Student: The target is the DUF4468 domain-containing protein from Barnesiella viscericola: MKRLFFFFILLFPLLGFAKTTPEILSDKIDSDGFRIIDCSRITVGKWTDRISTSLSLSCIQVGDSATYYLTIKMVSASPLNIRQGSALVLRFGDNEVAQLSTGIEYSDNIGDYNAYAKVSYYTIYPSYQLSDYILEKITRFGIRKFRIETVLKNIDRELDNDKLKEVAIFLREEYRLIQNQIDNKANDIMEGF

The starting minibinder is: MPSLFGPPSLRRAIAAYLDDRNKENLKKVKALAEEHGALLIVLRFLRENPDLSADEIERRASR

Folding the sequences together gives this model.
């Protein structure tokens, strides 16, 4: 009892002092000109089914084409498995609904031992390609609810009005940061012209 | 370690690229990955595993 309470206290102060700030974490380009821009995460629905979910925006740019992805980091004390073709269902802040599916599987049956918690955690990063329509809905109206289909069970997260606004602002800022990142490269090539 | 064994056609294209790393094979991988909405994760996988062999992909798929 006391050791479990101590672990929760230790983890909570660390999380409570860390600011969740939208920012670009990585911007790397391969020799073929495929550029991957990855952004920071915002945690949603830290209740109680022992699975953590965090959302972030990523982008692949090739030439003048930019494709956006919603990545969901999932951490569980039990193995995680998402089959190919599994759904992600989104309800937006305007109550419209959309469904995405993964084109590949995501599995972690091995885990990683956490010495502080003395348990193994299983982590996957399902990424869902966004159409322009869904990207606009997420950034303009936010996500009211999402459902992740997994092998074991559906993972539902419903956002109250405050969290819906927070996540919408967060992902909208990441979209703006990515657009600026892309535009700055274009401006650099025109510099001195 | 998350699995990247998706549709058989994509897995075969990745293996073919790892067996002969040329532009044509990589273009096929990227096209198939994009078709399945998996371009991000496939490109990240290839970047993180630059020395991975085609035999390793087939071995992982056989498990």
């Amino acid at each position: 009892m006391k050791r479990l309470f101590f672990f929760f206290i230790l983890l909570f102060p660390l999380l409570g002092f860390a600011k969740t700030t939208p920012e670009i974490l990585s911007d790397k380009i391969d020799s073929d000109g495929f550029r991957i821009i990855d952004c920071s995460r915002i945690t949603v629905g830290k209740w109680t089914d022992r699975i953590s979910t965090s959302l972030s925006l990523s982008c692949i740019q090739v030439g003048d084409s930019a494709t956006y992805y919603l990545t969901i980091k999932m951490v569980s004390a039990s193995p995680l498995n998402i089959r190919q073709g599994s759904a992600l269902v989104l309800r937006f802040g305007d109550n419209e609904v959309a469904q995405l599916s993964t084109g590949i599987e995501y599995s972690d049956n091995i885990g990683d031992y956490n010495a502080y918690a003395k348990v193994s955690y299983y982590t996957i990063y399902p990424s869902y390609q966004l159409s322009d329509y869904i990207l606009e809905k997420i950034t303009r109206f936010g996500i009211r609810k999402f459902r992740i289909e997994t092998v074991l069970k559906n993972i539902d997260r419903e956002l109250d009005n405050d969290k819906l606004k927070e996540v919408a602002i967060f992902l909208r800022e990441e979209y703006r940061l990515i657009q600026n990142q892309i535009d700055n490269k274009a401006n650099d090539i025109m510099e001195g012209f | 370690m998350p699995s990247l064994f998706g549709p058989p056609s994509l897995r075969r294209a990745i293996a073919a690229y790892l067996d002969d790393r040329n532009k044509e094979n990589l273009k096929k991988v990227k096209a198939l990955a994009e078709e399945h909405g998996a371009l991000l994760i496939v490109l990240r996988f290839l970047r993180e595993n630059p020395d991975l062999s085609a035999d390793e992909i087939e071995r992982r798929a056989s498990r």

Tutor: Every structure and outcome here is computed, and nothing has been measured.

Student: What does L43F do? The binder's Leu43, in helix 3, rests against the target's Phe34 and Ile36.

Tutor: It is expected to help, so this variant becomes the reference, the best design so far. Phe43 meets target Phe34 and Ile60, and binder Leu39 and Leu40 gain backbone hydrogen bonds to target Tyr69, although binder Lys30 loses its salt bridges. The larger ring probably fits this hydrophobic patch better.

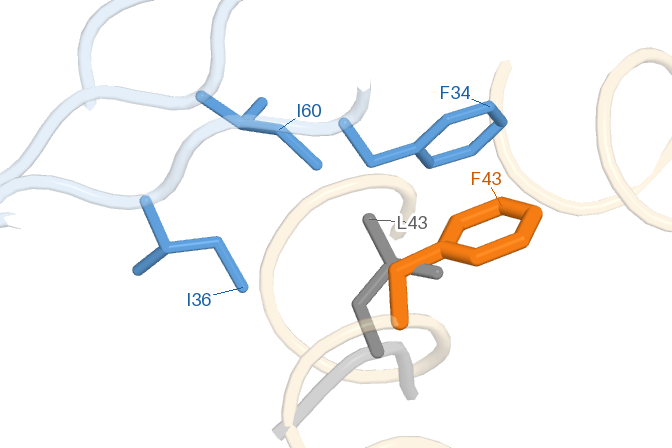
L43F beside target Phe34, Ile36 and Ile60, with the old side chain gray, the new one orange and target residues blue. In every panel, a dashed line is a polar contact in that particular model; the text goes by what most predictions agree on, which may be fewer bonds.

Student: And R47A? Further along helix 3, Arg47 hydrogen-bonds to the backbone of target Lys28 and Phe34, forms a salt bridge with Asp30 and lies against Ile36.

Tutor: Predicted binding is far weaker, and the binder has no reliable placement. Alanine presumably lacks both the reach and the polar tip for those interactions. Arg47 stays.

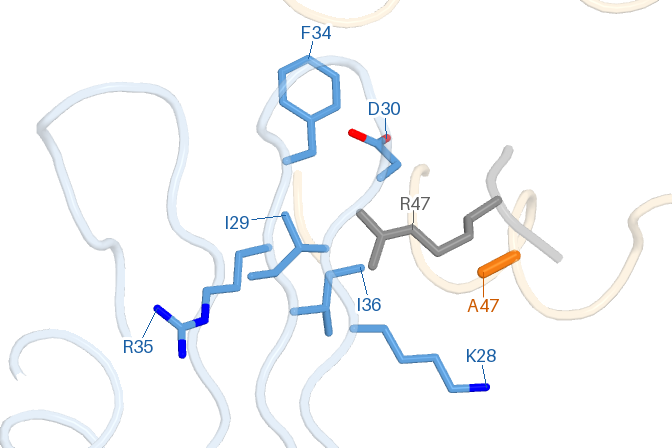
R47A with target Lys28, Asp30, Phe34 and Ile36.

Student: What about H36Y? His36, in the binder's helix 2, touches target Gly103.

Tutor: The variant is predicted to bind better and becomes the reference. Tyr36 keeps that contact and makes a backbone hydrogen bond with Gly103. Histidine makes the same bond in the starting design, so the contacts don't clearly explain the gain.

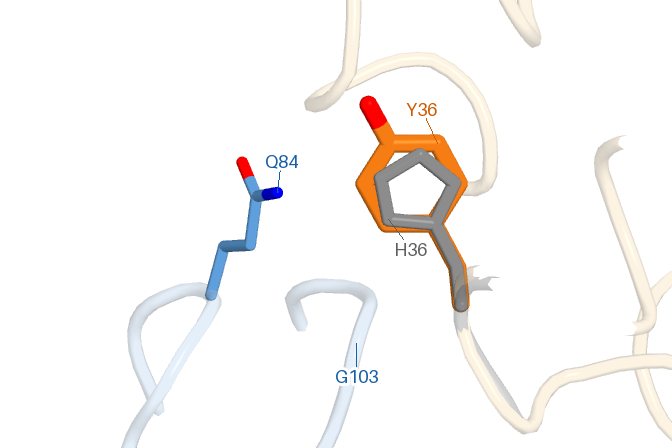
H36Y near target Gln84 and Gly103.

Student: Arg44, in helix 3, forms a salt bridge with target Asp38. How does R44L fare?

Tutor: It is disfavored by the calculation and dropped. Leu44 leans on target Ile36, but probably cannot make up for leaving Asp38 without its polar partner.

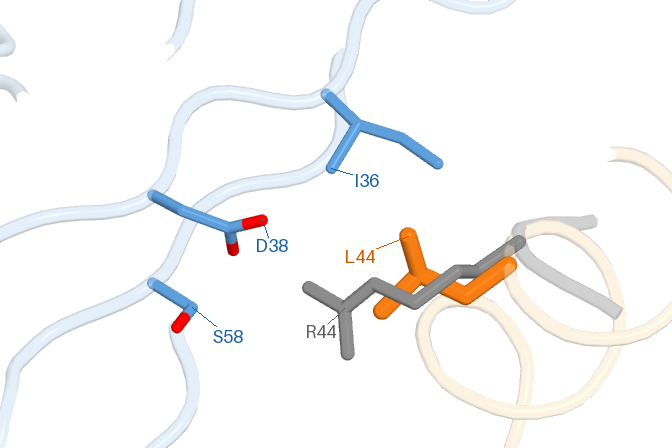
R44L with target Ile36, Asp38 and Ser58.

Student: What happens with L10V? Leu10, in helix 1, only grazes target Ile104.

Tutor: The predicted effect is strongly negative, so leucine stays. Val10 has no consistent target contact, and binder Arg47 loses a salt bridge with target Asp32. These changes hardly explain so large an effect. Valine, shorter and less suited to helices, may disturb the binder's own fold.

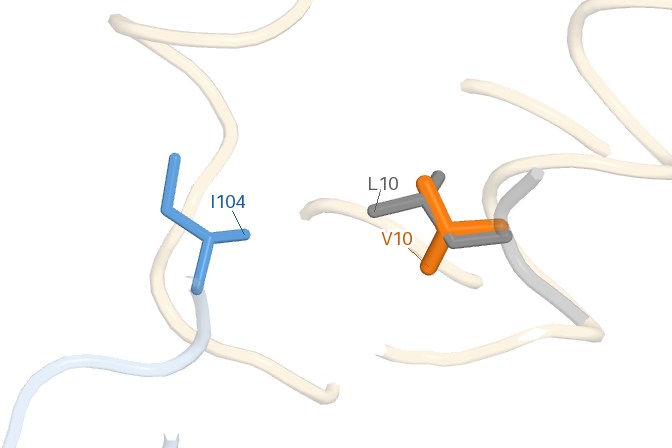
L10V near target Ile104.

Student: What does R47A do now that the reference has Tyr36? Arg47 has its backbone partners and salt bridges to target Asp30 and Asp32.

Tutor: Again it is expected to hurt badly, with no dependable bound arrangement, and it is discarded. Tyr36 apparently cannot compensate.

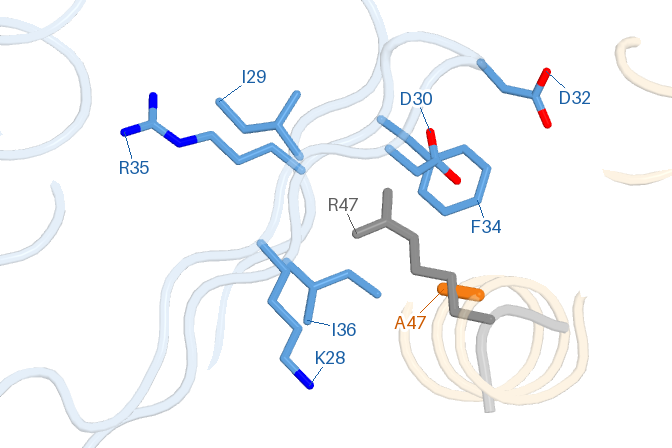
R47A with target Lys28, Asp30, Asp32 and Phe34.

Student: And R47L, replacing that same arginine?

Tutor: It is predicted to bind worse, though less drastically than alanine, so arginine remains. Leu47 lies against target Lys28, Asp30 and Phe34 without the hydrogen bonds or salt bridges. Bulk seems to recover some of arginine's contribution, while the rest probably needs its charged tip.

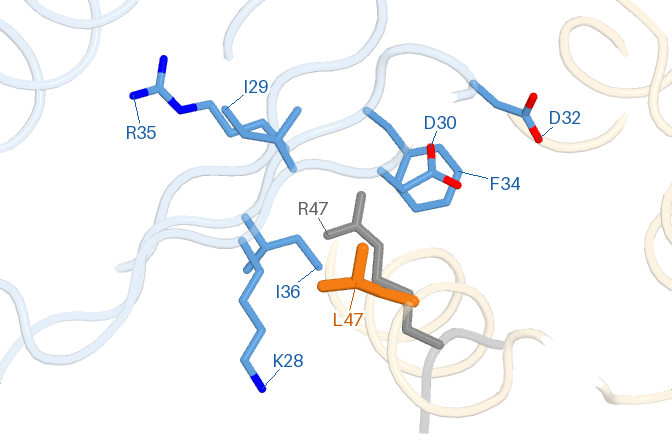
R47L with target Lys28, Asp30, Asp32 and Phe34.

Student: The binder's Glu34, in helix 2, just brushes target Gln129. What about E34K?

Tutor: Predicted binding is weaker, and the edit is dropped. Lys34 makes no lasting target contact, and the interface offers no clear explanation. Reversing the charge might upset interactions within the binder.

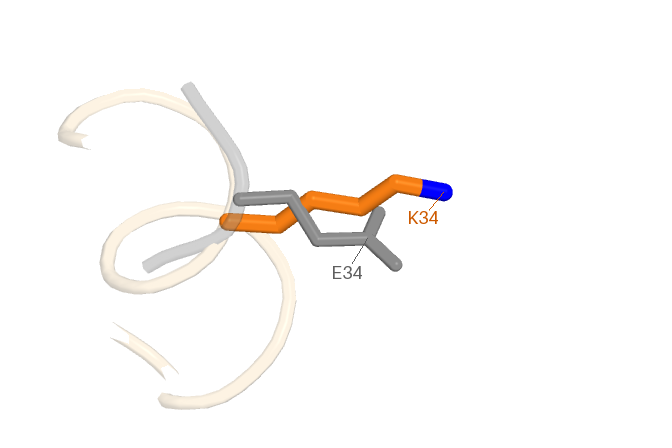
E34K, with no target residue close enough to be drawn.

Student: How about Y36I? Tyr36 touches target Gly103 and shares a backbone hydrogen bond with it.

Tutor: The prediction is about the same, so the reference keeps tyrosine. Ile36 still touches Gly103 but lacks the hydrogen bond. Neither that bond nor a ring seems essential, and hydrophobic bulk may be what tyrosine and isoleucine offer over histidine.

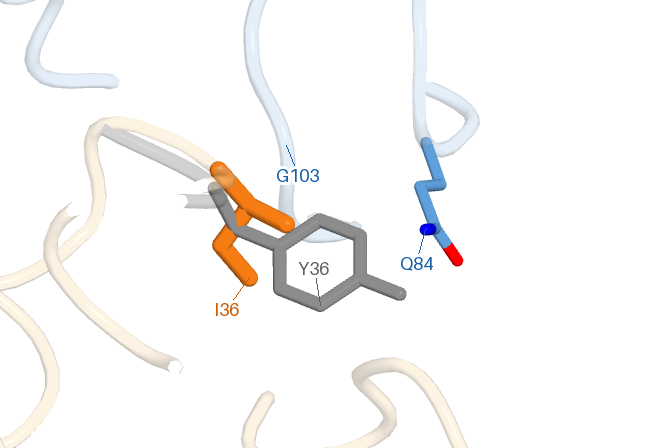
Y36I near target Gln84 and Gly103.

Student: What does R44Q do to Arg44's salt bridge with target Asp38?

Tutor: Predicted binding is essentially unchanged, and arginine stays. Gln44 replaces the bridge with a hydrogen bond to Asp38 and touches target Ile36. Taken with the leucine variant, this suggests that Asp38 needs a hydrogen-bond donor, charged or not.

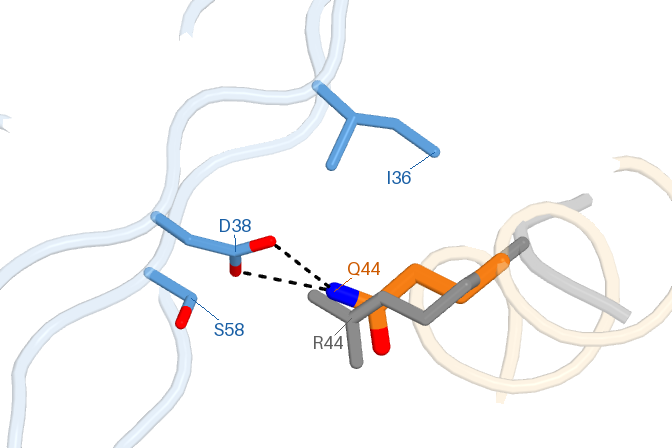
R44Q with target Ile36, Asp38 and Ser58.

Student: And L40E? Leu40, in helix 3, nestles among target Ile36, Ile60 and Tyr69, with a backbone hydrogen bond to Tyr69.

Tutor: The calculation strongly disfavors it and gives no trustworthy binding position. Burying a carboxylate among those hydrophobic side chains is probably costly. Leucine is kept.

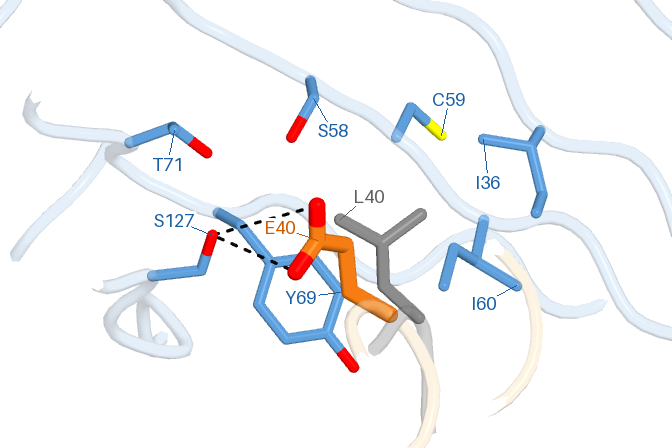
L40E among target Ile36, Ser58, Ile60 and Tyr69.

Student: Phe43 sits against target Phe34 and Ile60. What happens with F43L?

Tutor: The reversal is expected to hurt, so phenylalanine stays. Leu43 returns to target Phe34 and Ile36, and binder Leu39 and Leu40 lose their backbone bonds to target Tyr69. This mirrors the first variant, suggesting that the ring helps seat helix 3.

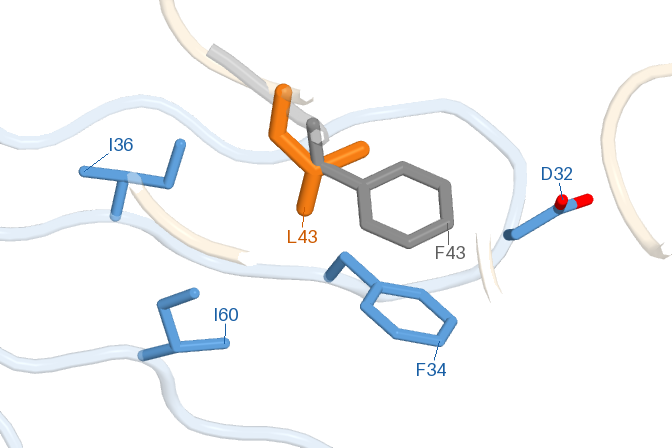
F43L with target Phe34, Ile36 and Ile60.

Student: What about L4S? Leu4, in the binder's strand, touches target Ile104.

Tutor: The predicted effect is roughly neutral, and the reference stands. Ser4 makes no persistent contact, so leucine's packing seems to contribute little in this design.

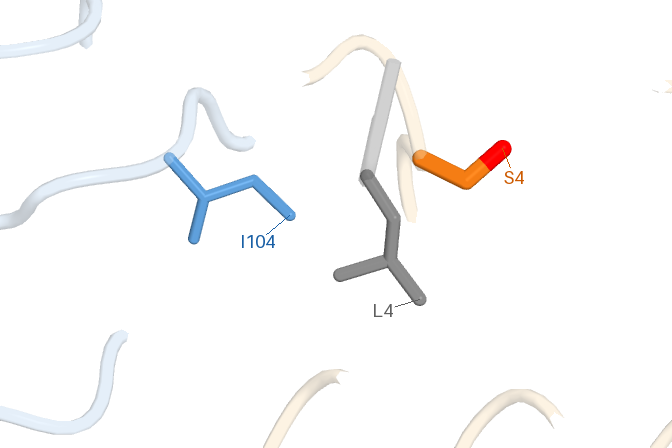
L4S near target Ile104.

Student: How does A38Y fare? Ala38, in helix 3, lightly touches target Tyr69, Ile104 and Gln129.

Tutor: It is predicted to bind much worse, with no convincing placement on the target, so alanine stays. There is probably no room for a ring where the helix approaches so closely.

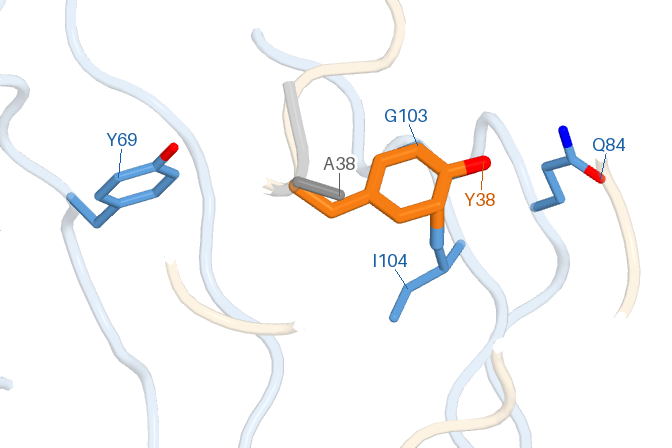
A38Y with target Tyr69, Gln84, Gly103 and Ile104.

Student: And G6F? Gly6, in the loop after the binder's strand, makes only glancing contact with target Gln84 and Glu105.

Tutor: Predicted binding is far stronger, and this variant becomes the reference. Phe6 settles against target Ile104. Binder Ser3 and Phe5 gain backbone hydrogen bonds with target Ser107 and Glu105, respectively, and binder Leu4 meets target Tyr106. The ring likely covers a hydrophobic spot, while replacing flexible glycine may steady the pairing between the strands.

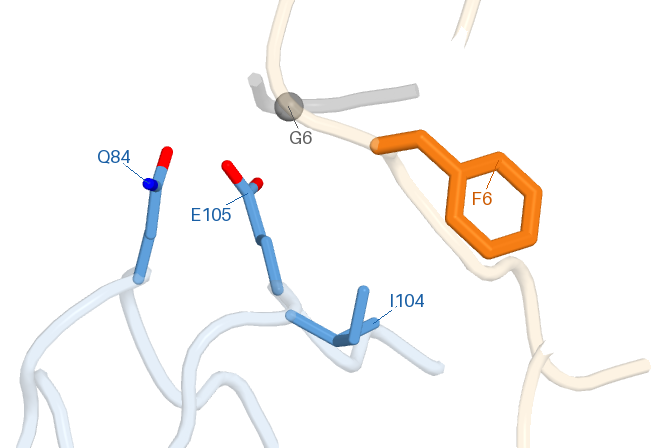
G6F with target Gln84, Ile104 and Glu105.

Student: Which design comes out best overall?

Tutor: The one carrying G6F/H36Y/L43F, which is predicted to bind far better than the starting design: MPSLFFPPSLRRAIAAYLDDRNKENLKKVKALAEEYGALLIVFRFLRENPDLSADEIERRASR

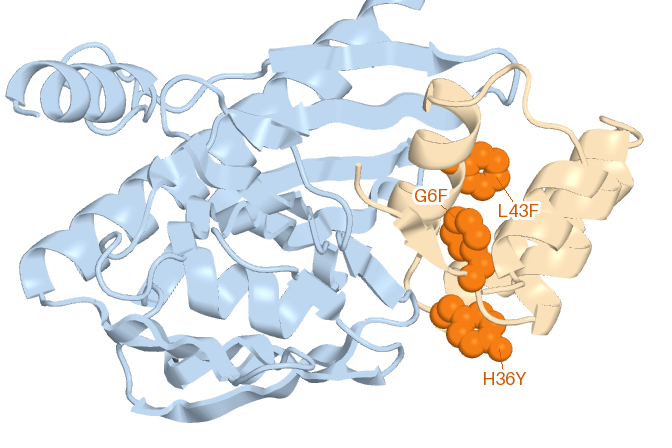
The final complex, with the target pale blue, the binder pale orange and the side chains that differ from the start as orange spheres.

Student: So what does this target want from a binder?

Tutor: The predictions favor a hydrophobic face on helix 3, with Leu40 and an aromatic Phe43 covering the target's Phe34, Ile36, Ile60 and Tyr69. Beside that patch, they favor arginine at binder position 47, reaching target Asp30, Asp32 and nearby backbone, and a donor such as arginine or glutamine at 44 for target Asp38.

They also favor phenylalanine at binder position 6 against target Ile104, with the binder's strand paired to target Glu105 and Ser107. Position 36 accepts tyrosine or isoleucine, and position 4 tolerates serine, at least alongside Gly6.

They disfavor a negative charge at 40, a large ring at 38, and purely nonpolar side chains at 44 or 47. They also favor keeping the binder's Leu10 and Glu34, even though both scarcely reach the target.